# Design review: a minibinder for a putative Spirochaetaceae enzyme

The target is a putative enzyme of extracellular polysaccharide biosynthesis from Spirochaetaceae, or possibly one domain of it.

Target sequence: MIVHIVMWRLKPDLDDKQDALKHIIGALESLPGTVPQIRSFEVGAPNLSTSPAGFDVALYSRFDSLEDLDAYRVHPAHQKVAELIQSLVSERAVVDYQA

Starting binder sequence: SRRDLEREAERLRRRIEHTKRNIVDSAGAMPLVREIYADESAAATRESFLAYLRRVHRRSKETLPRLKAELAEVEAALAS

In silico complex, binder last:
């Protein structure tokens, strides 16, 4: 089981950041219905006051194998969503680990 | 003070560069939204996202000349 975690920070100069977050989350959530290798897929934005948020959106996802993670990464639907998100964010951080 | 003006000029230069990038990026994102949400069942989401991107594009194009004028005023004050 492979865990793939991604976090993004919005561009600082975007207007209507809540709309941007809604649209990023929606685009990410379009992927489980299209990419069969996704075992689980959870998207969240900060909604608690526990500490200052460093990132604006987080993805937690699981794949059965490295082969399935690679199939997801190169999938055309993922590449379009990734390119779209890149147009709205200033930073991306990734952690991959075997569970 | 002179140091305050220099900080403001640098802030304006960074903001100008970000605004220019947003003009290009918002325009480039629209065809991606149309492709991702091509199905008729996603039409409301597609139109909402396109409306957001058009707003970013328009506001960035309106903001850019104002920032350039503000920078020119700061640079003139530094030169005096």
């Amino acid at each position: 089981m492979i865990v793939h975690i991604v976090m993004w920070r919005l561009k600082p100069d975007l207007d209507d950041k809540q709309d941007a977050l809604k649209h990023i989350i929606g685009a990410l959530e379009s992927l489980p219905g299209t990419v069969p290798q996704i075992r689980s897929f959870e998207v969240g934005a900060p909604n608690l006051s526990t500490s200052p948020a460093g990132f604006d959106v987080a993805l937690y996802s699981r794949f059965d194998s490295l082969e399935d993670l690679d199939a997801y990464r190169v999938h055309p639907a993922h590449q379009k969503v990734a390119e779209l998100i890149q147009s709205l964010v200033s930073e991306r951080a990734v952690v991959d680990y075997q569970a | 003070s002179r140091r305050d003006l220099e900080r403001e000029a640098e802030r304006l230069r960074r903001r100008i560069e970000h605004t220019k990038r947003n003009i290009v990026d918002s325009a480039g994102a629209m065809p991606l939204v149309r492709e991702i949400y091509a199905d008729e069942s996603a039409a409301a989401t597609r139109e909402s996202f396109l409306a957001y991107l058009r707003r970013v594009h328009r506001r960035s194009k309106e903001t850019l000349p104002r920032l350039k004028a503000e920078l020119a005023e700061v640079e003139a004050a530094l030169a005096s």

Every structure here, and every gain, loss or tie in binding, is a computational estimate rather than a measurement.

## 1. Tryptophan in place of Asp25

The starting binder is the first reference. Its Asp25, on helix 1, forms a salt bridge with target Lys11 and rests against Ser87. Carrying tryptophan here, the binder is predicted to interact far more weakly than the reference. The mutant has no reliable pose, probably because the bulky, neutral ring cancels the charge pair and crowds the site.

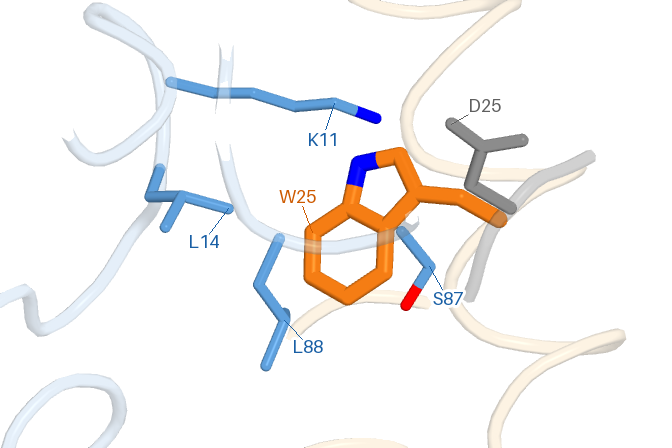
Tryptophan in place of binder Asp25 near target Lys11, Leu14, Ser87 and Leu88, with the old side chain gray, the new one orange and target residues blue. The close-ups each come from a single predicted structure, whose polar contacts are dashed; the text follows the consensus of the predictions, so the two can differ.

## 2. Lysine in place of Arg59

Binder Arg59, on helix 2, pairs with Asp15 in a target loop. With lysine there, the complex is expected to be more stable, and this mutant becomes the reference. Lys59 keeps the salt bridge and also lies against Asp15, so the slimmer side chain may bring the same charge with a better fit.

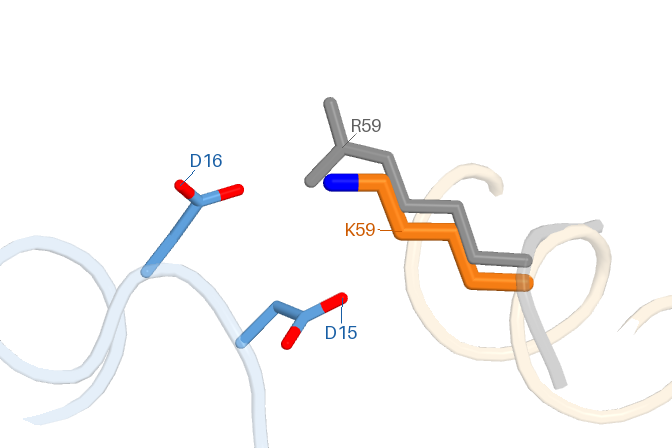
Lysine in place of binder Arg59, beside target Asp15 and Asp16.

## 3. Arginine in place of Ser48

Ser48, on the binder's second helix, only grazes target His23. Arginine in its place is predicted to be roughly binding-neutral and is not kept. It makes the same glancing contact, which suggests a peripheral position where the added length and charge find no partner.

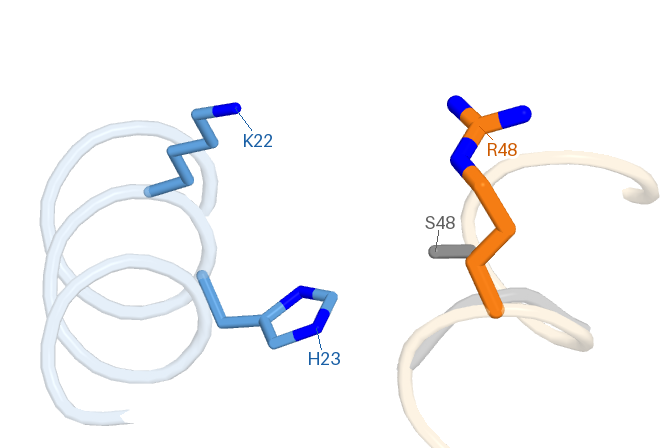
Arginine in place of binder Ser48, with target Lys22 and His23.

## 4. Lysine in place of Tyr37

From the loop between the binder's helices, Tyr37 hydrogen-bonds to the backbone of target Gly26 and Ala27. Carrying lysine instead, the binder forms a much weaker predicted interaction than the reference, and its placement becomes uncertain. Lysine can donate hydrogen bonds, but its flexible, charged chain is probably a poor substitute for a hydroxyl held on a rigid ring.

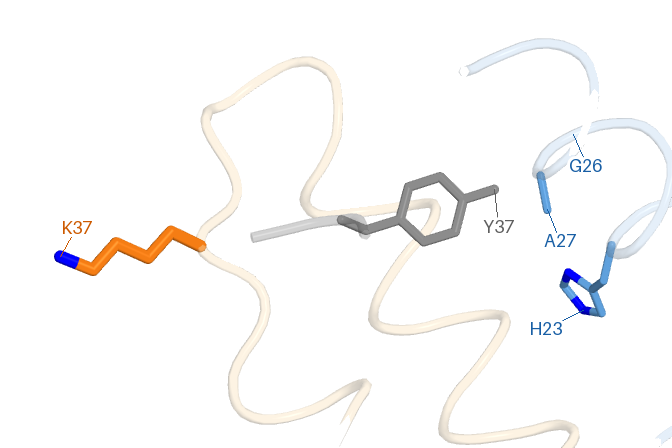
Lysine in place of binder Tyr37, laid onto the reference pose near target His23, Gly26 and Ala27.

## 5. Tyrosine in place of His18

Binder His18, on helix 1, has only slight contact with target Asp13. If it becomes tyrosine, the complex is expected to be less stable. The new ring lies against both Pro12 and Asp13, so the added contact does not explain the loss. A neutral aromatic group may be a poor neighbour for the carboxylate.

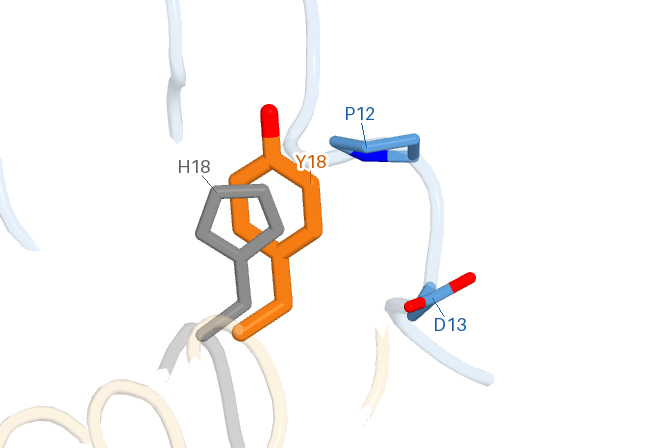
Tyrosine in place of binder His18, beside target Pro12 and Asp13.

## 6. Leucine in place of Phe49

Phe49, on binder helix 2, sits against target His23, Leu84 and Leu88. Leucine in its place is a large predicted loss for binding, and no dependable pose emerges. Hydrophobicity alone seems insufficient here, perhaps because the site calls for the reach and flat face of a ring.

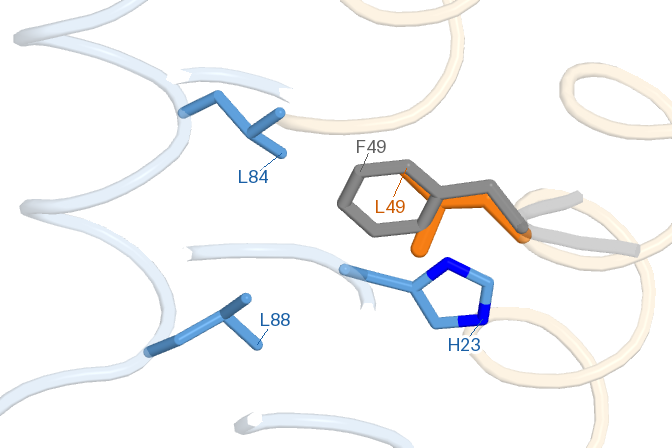
Leucine in place of binder Phe49, with target His23, Leu84 and Leu88.

## 7. Serine in place of Phe49

The reference's Phe49 bridges target His23 and the Leu84 and Leu88 pair. Carrying serine here, the binder is modelled as interacting far more weakly. Ser49 touches only His23, and the small polar side chain probably leaves a gap over the leucines.

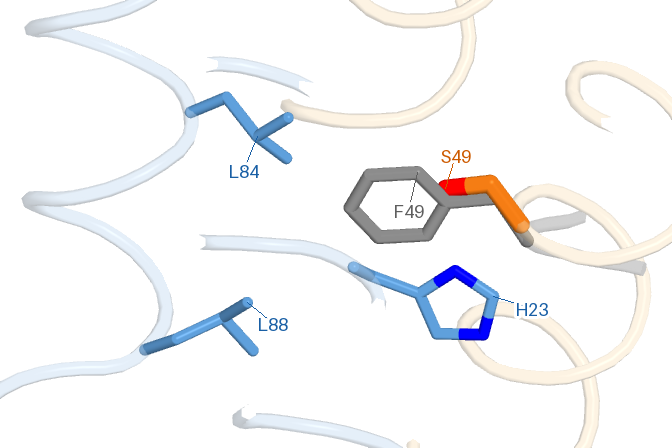
Serine in place of binder Phe49, near target His23, Leu84 and Leu88.

## 8. Isoleucine in place of Leu32

Binder Leu32, on helix 1, leans on Glu83 and Leu84 in a target helix. With isoleucine, the complex is predicted to be less stable. Ile32 keeps Glu83 but trades Leu84 for Lys80, and binder Tyr37 loses its hydrogen bond to target Gly26. Branching nearer the backbone may put the hydrophobic partner out of reach and shift the neighbouring loop.

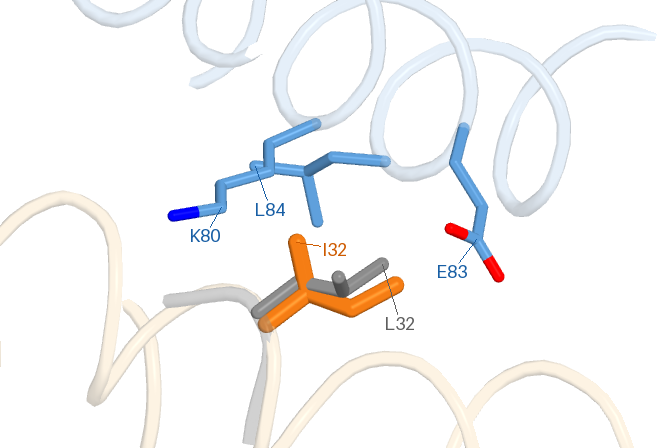
Isoleucine in place of binder Leu32, with target Lys80, Glu83 and Leu84.

## 9. Arginine in place of Tyr52

Tyr52, on binder helix 2, hydrogen-bonds to the backbone of target Asp15 and nestles against Asp16, Asp19, Ala20 and His23. Arginine in its place is a large computed loss for binding, leaving the binder without a trustworthy pose. Although the nearby aspartates could favor a positive charge, shape and hydrogen-bond geometry appear to matter more.

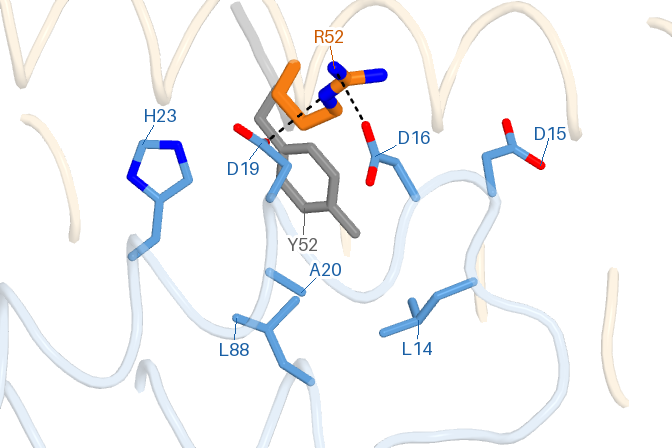
Arginine in place of binder Tyr52, among target residues including Asp15, Asp16, Asp19 and His23.

## 10. Glutamate in place of Asn22

Binder Asn22, on helix 1, makes a hydrogen bond to target Lys11. Carrying glutamate, the binder has a weaker predicted interaction than the reference, even though Glu22 forms a salt bridge with that lysine. The contacts do not account for this. Possibly the new charge adds little where binder Asp25 already pairs with Lys11, and is repelled by nearby acids.

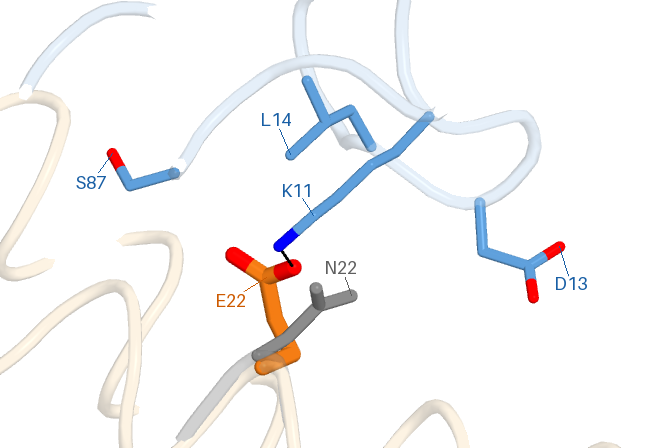
Glutamate in place of binder Asn22, with target Lys11, Asp13, Leu14 and Ser87.

## 11. Valine in place of Leu32

Leu32 of the reference meets target Glu83 and Leu84. Should it become valine, the complex is expected to be much less stable. Like isoleucine, Val32 touches Lys80 and Glu83, misses Leu84, and costs binder Tyr37 its bond to target Gly26. Both side chains branch at the beta carbon, and valine's smaller size may explain its greater penalty.

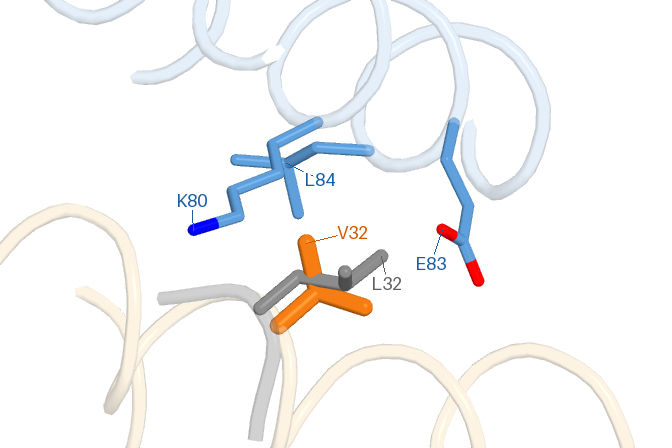
Valine in place of binder Leu32, beside target Lys80, Glu83 and Leu84.

## 12. Methionine in place of Tyr52

Binder Tyr52 lies along the target from Asp15 to His23, bonding to the Asp15 backbone. Methionine in its place is a heavy predicted loss for binding, with no well-defined pose. A flexible, nonpolar chain presumably replaces neither the ring's broad surface nor its hydroxyl.

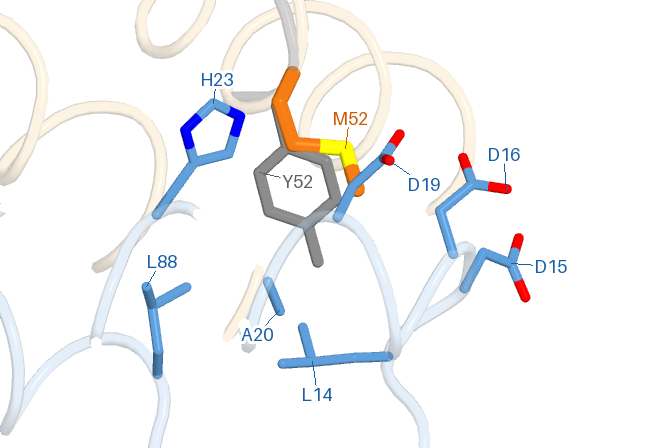
Methionine in place of binder Tyr52, laid onto the reference pose near target Asp15, Asp19, Ala20 and His23.

## 13. Asparagine in place of Glu35

Glu35, on binder helix 1, lies against target Lys80 and forms a salt bridge with it. Carrying asparagine, the binder is predicted to interact more weakly than the reference. Asn35 still touches Lys80, but a neutral hydrogen bond replaces the charge pair, and binder Tyr37 loses its bond to target Gly26. Either change could contribute.

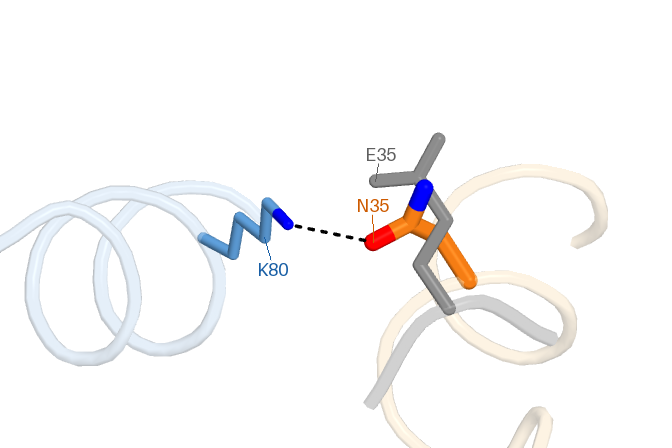
Asparagine in place of binder Glu35, facing target Lys80.

## 14. Valine in place of Tyr52

The ring of binder Tyr52 contacts target Asp16, Asp19, Ala20 and His23. With valine there, the modelled complex is far less stable and cannot be positioned with confidence. Valine is probably too short to cover this surface, and its side chain cannot hydrogen-bond to the target's Asp15 backbone.

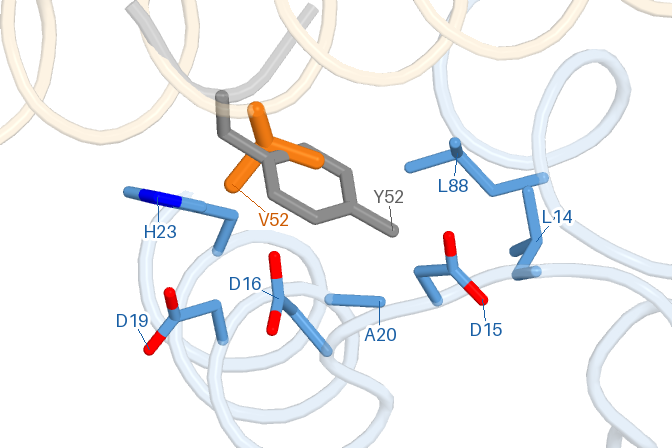
Valine in place of binder Tyr52, superimposed on the reference pose near target Asp15, Asp16, Ala20 and His23.

## 15. Proline in place of Tyr52

Binder Tyr52 reaches from within helix 2 to target Asp15 and its neighbours. Proline in its place is a large predicted loss for binding, and the pose is again unresolved. Besides removing the ring and hydroxyl, proline lacks a backbone amide hydrogen and may distort the helix.

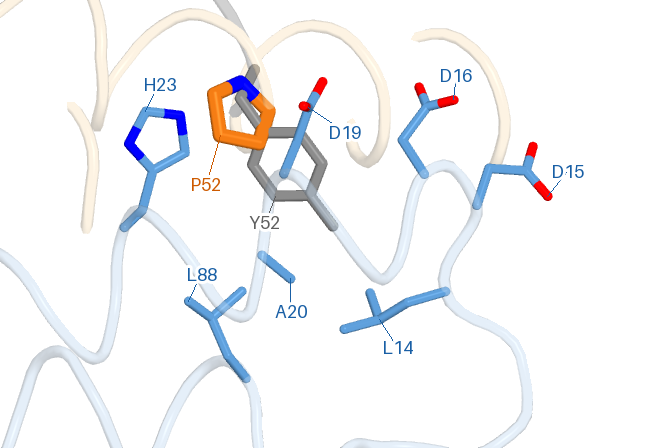
Proline in place of binder Tyr52, overlaid on the reference pose near target Asp15, Asp19, Ala20 and His23.

## 16. Asparagine in place of Phe49

Binder Phe49 covers target His23, Leu84 and Leu88. Carrying asparagine, the binder forms a weaker predicted interaction, though the drop is smaller than with leucine or serine. Asn49 loses the leucines but touches His23 and hydrogen-bonds to it, which may partly compensate for the missing ring.

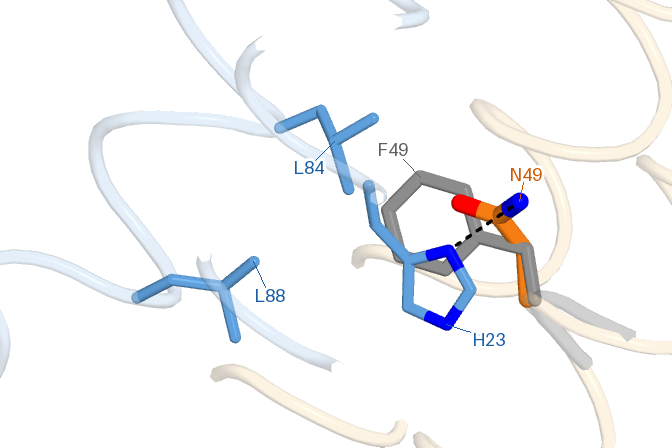
Asparagine in place of binder Phe49, with target His23, Leu84 and Leu88.

## 17. Arginine in place of His18

His18 of the reference just brushes target Asp13. With arginine there, the complex is expected to be more stable, and this mutant, which retains Lys59, becomes the reference. Arg18 rests on target Pro12 and forms a salt bridge with Asp13. Since tyrosine also reaches Pro12 yet fares worse, the charge pair is the likely source of the gain.

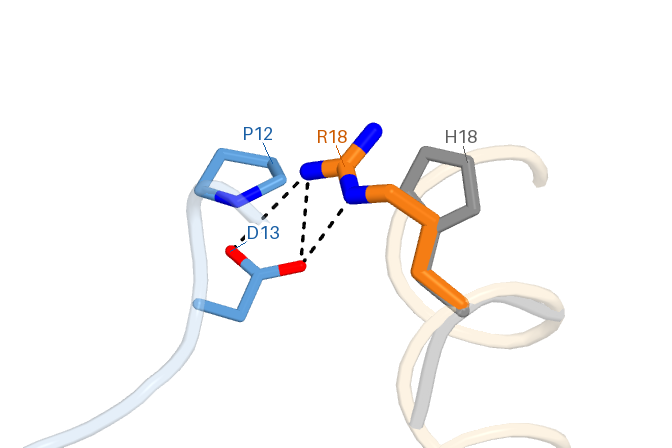
Arginine in place of binder His18, beside target Pro12 and Asp13.

## 18. Leucine in place of Ala29

Ala29, on binder helix 1, lightly touches target Leu84 and Ser87. Leucine in its place is a large predicted loss for binding and yields no credible pose. Light contact need not mean spare room: the helices may pass too closely here to admit a larger side chain.

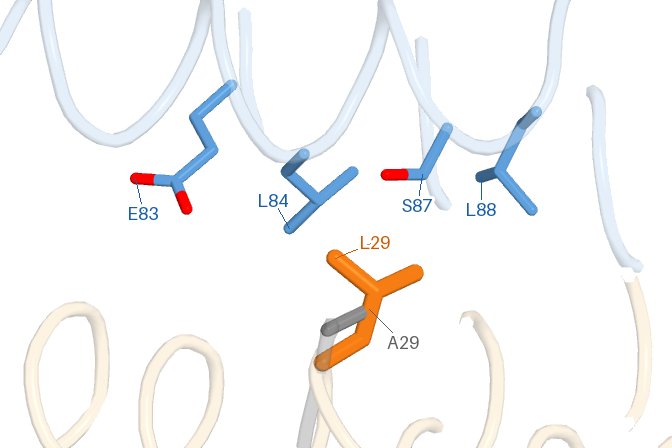
Leucine in place of binder Ala29, near target Glu83, Leu84, Ser87 and Leu88.

## 19. Phenylalanine in place of Tyr52

Binder Tyr52 combines a hydrogen bond to the target's Asp15 backbone with packing against Asp16, Asp19, Ala20 and His23. Carrying phenylalanine, the binder is predicted to interact far more weakly than the reference. The ring keeps Asp19, Ala20 and His23 and gains Leu88, but loses Asp16 and the hydrogen bond. Only the hydroxyl is removed, so that group probably anchors the ring.

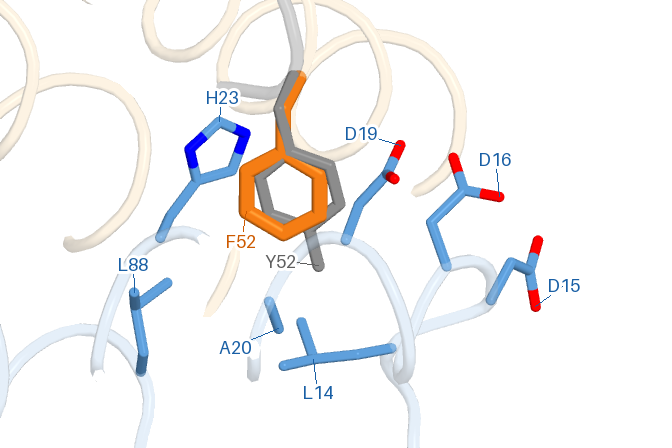
Phenylalanine in place of binder Tyr52, among target residues including Asp15, Asp19, His23 and Leu88.

## The resulting design

The best design is mutant 17, with arginine in place of His18 and lysine in place of Arg59. Its interface is modelled with confidence, and its predicted binding is far better than that of the starting binder.

Final binder sequence: SRRDLEREAERLRRRIERTKRNIVDSAGAMPLVREIYADESAAATRESFLAYLRRVHRKSKETLPRLKAELAEVEAALAS

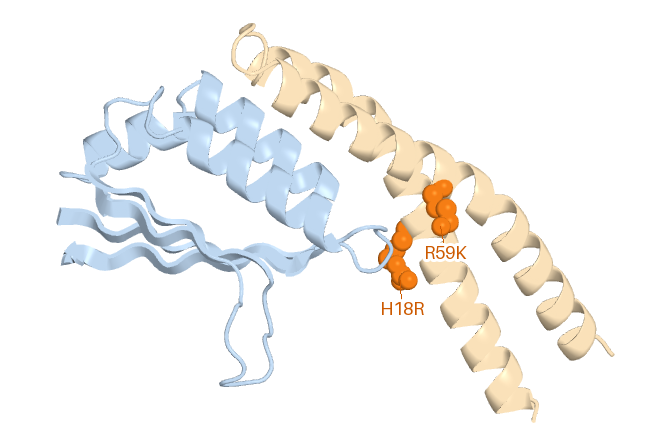
The whole final complex, with the target pale blue, the binder pale orange and the side chains that differ from the start as orange spheres.

## What this target wants from a binder

The predictions favor a closely fitted hydrophobic centre around target Leu84, supplied by binder Leu32, Val33, Ile36 and Phe49. Position 49 does best with its aromatic ring, position 32 with leucine rather than a beta-branched residue, and position 29 with alanine rather than something bulky. Binder Tyr37 and Tyr52 bond to the target backbone and are best left alone; at position 52, even phenylalanine is a large predicted loss.

Around this centre, the predictions favor complementary charges. Both improvements put a positive side chain against the target's acidic loop: Arg18 at Asp13, and Lys59, preferred to arginine, at Asp15. Binder Arg55 pairs with target Asp16 and Asp19, and Val56 covers Leu14, although neither is tested, nor are Val33 and Ile36. Target Lys11 and Lys80 are well served by binder Asp25 and Glu35, with neutral Asn22 preferred to a further acid. Position 48 tolerates arginine without benefit.

The changes to avoid are those that remove the interface's aromatic rings, crowd the centre or neutralize existing salt bridges. An added contact is not enough in itself, as Tyr18 and Glu22 each gain one and still lower predicted binding.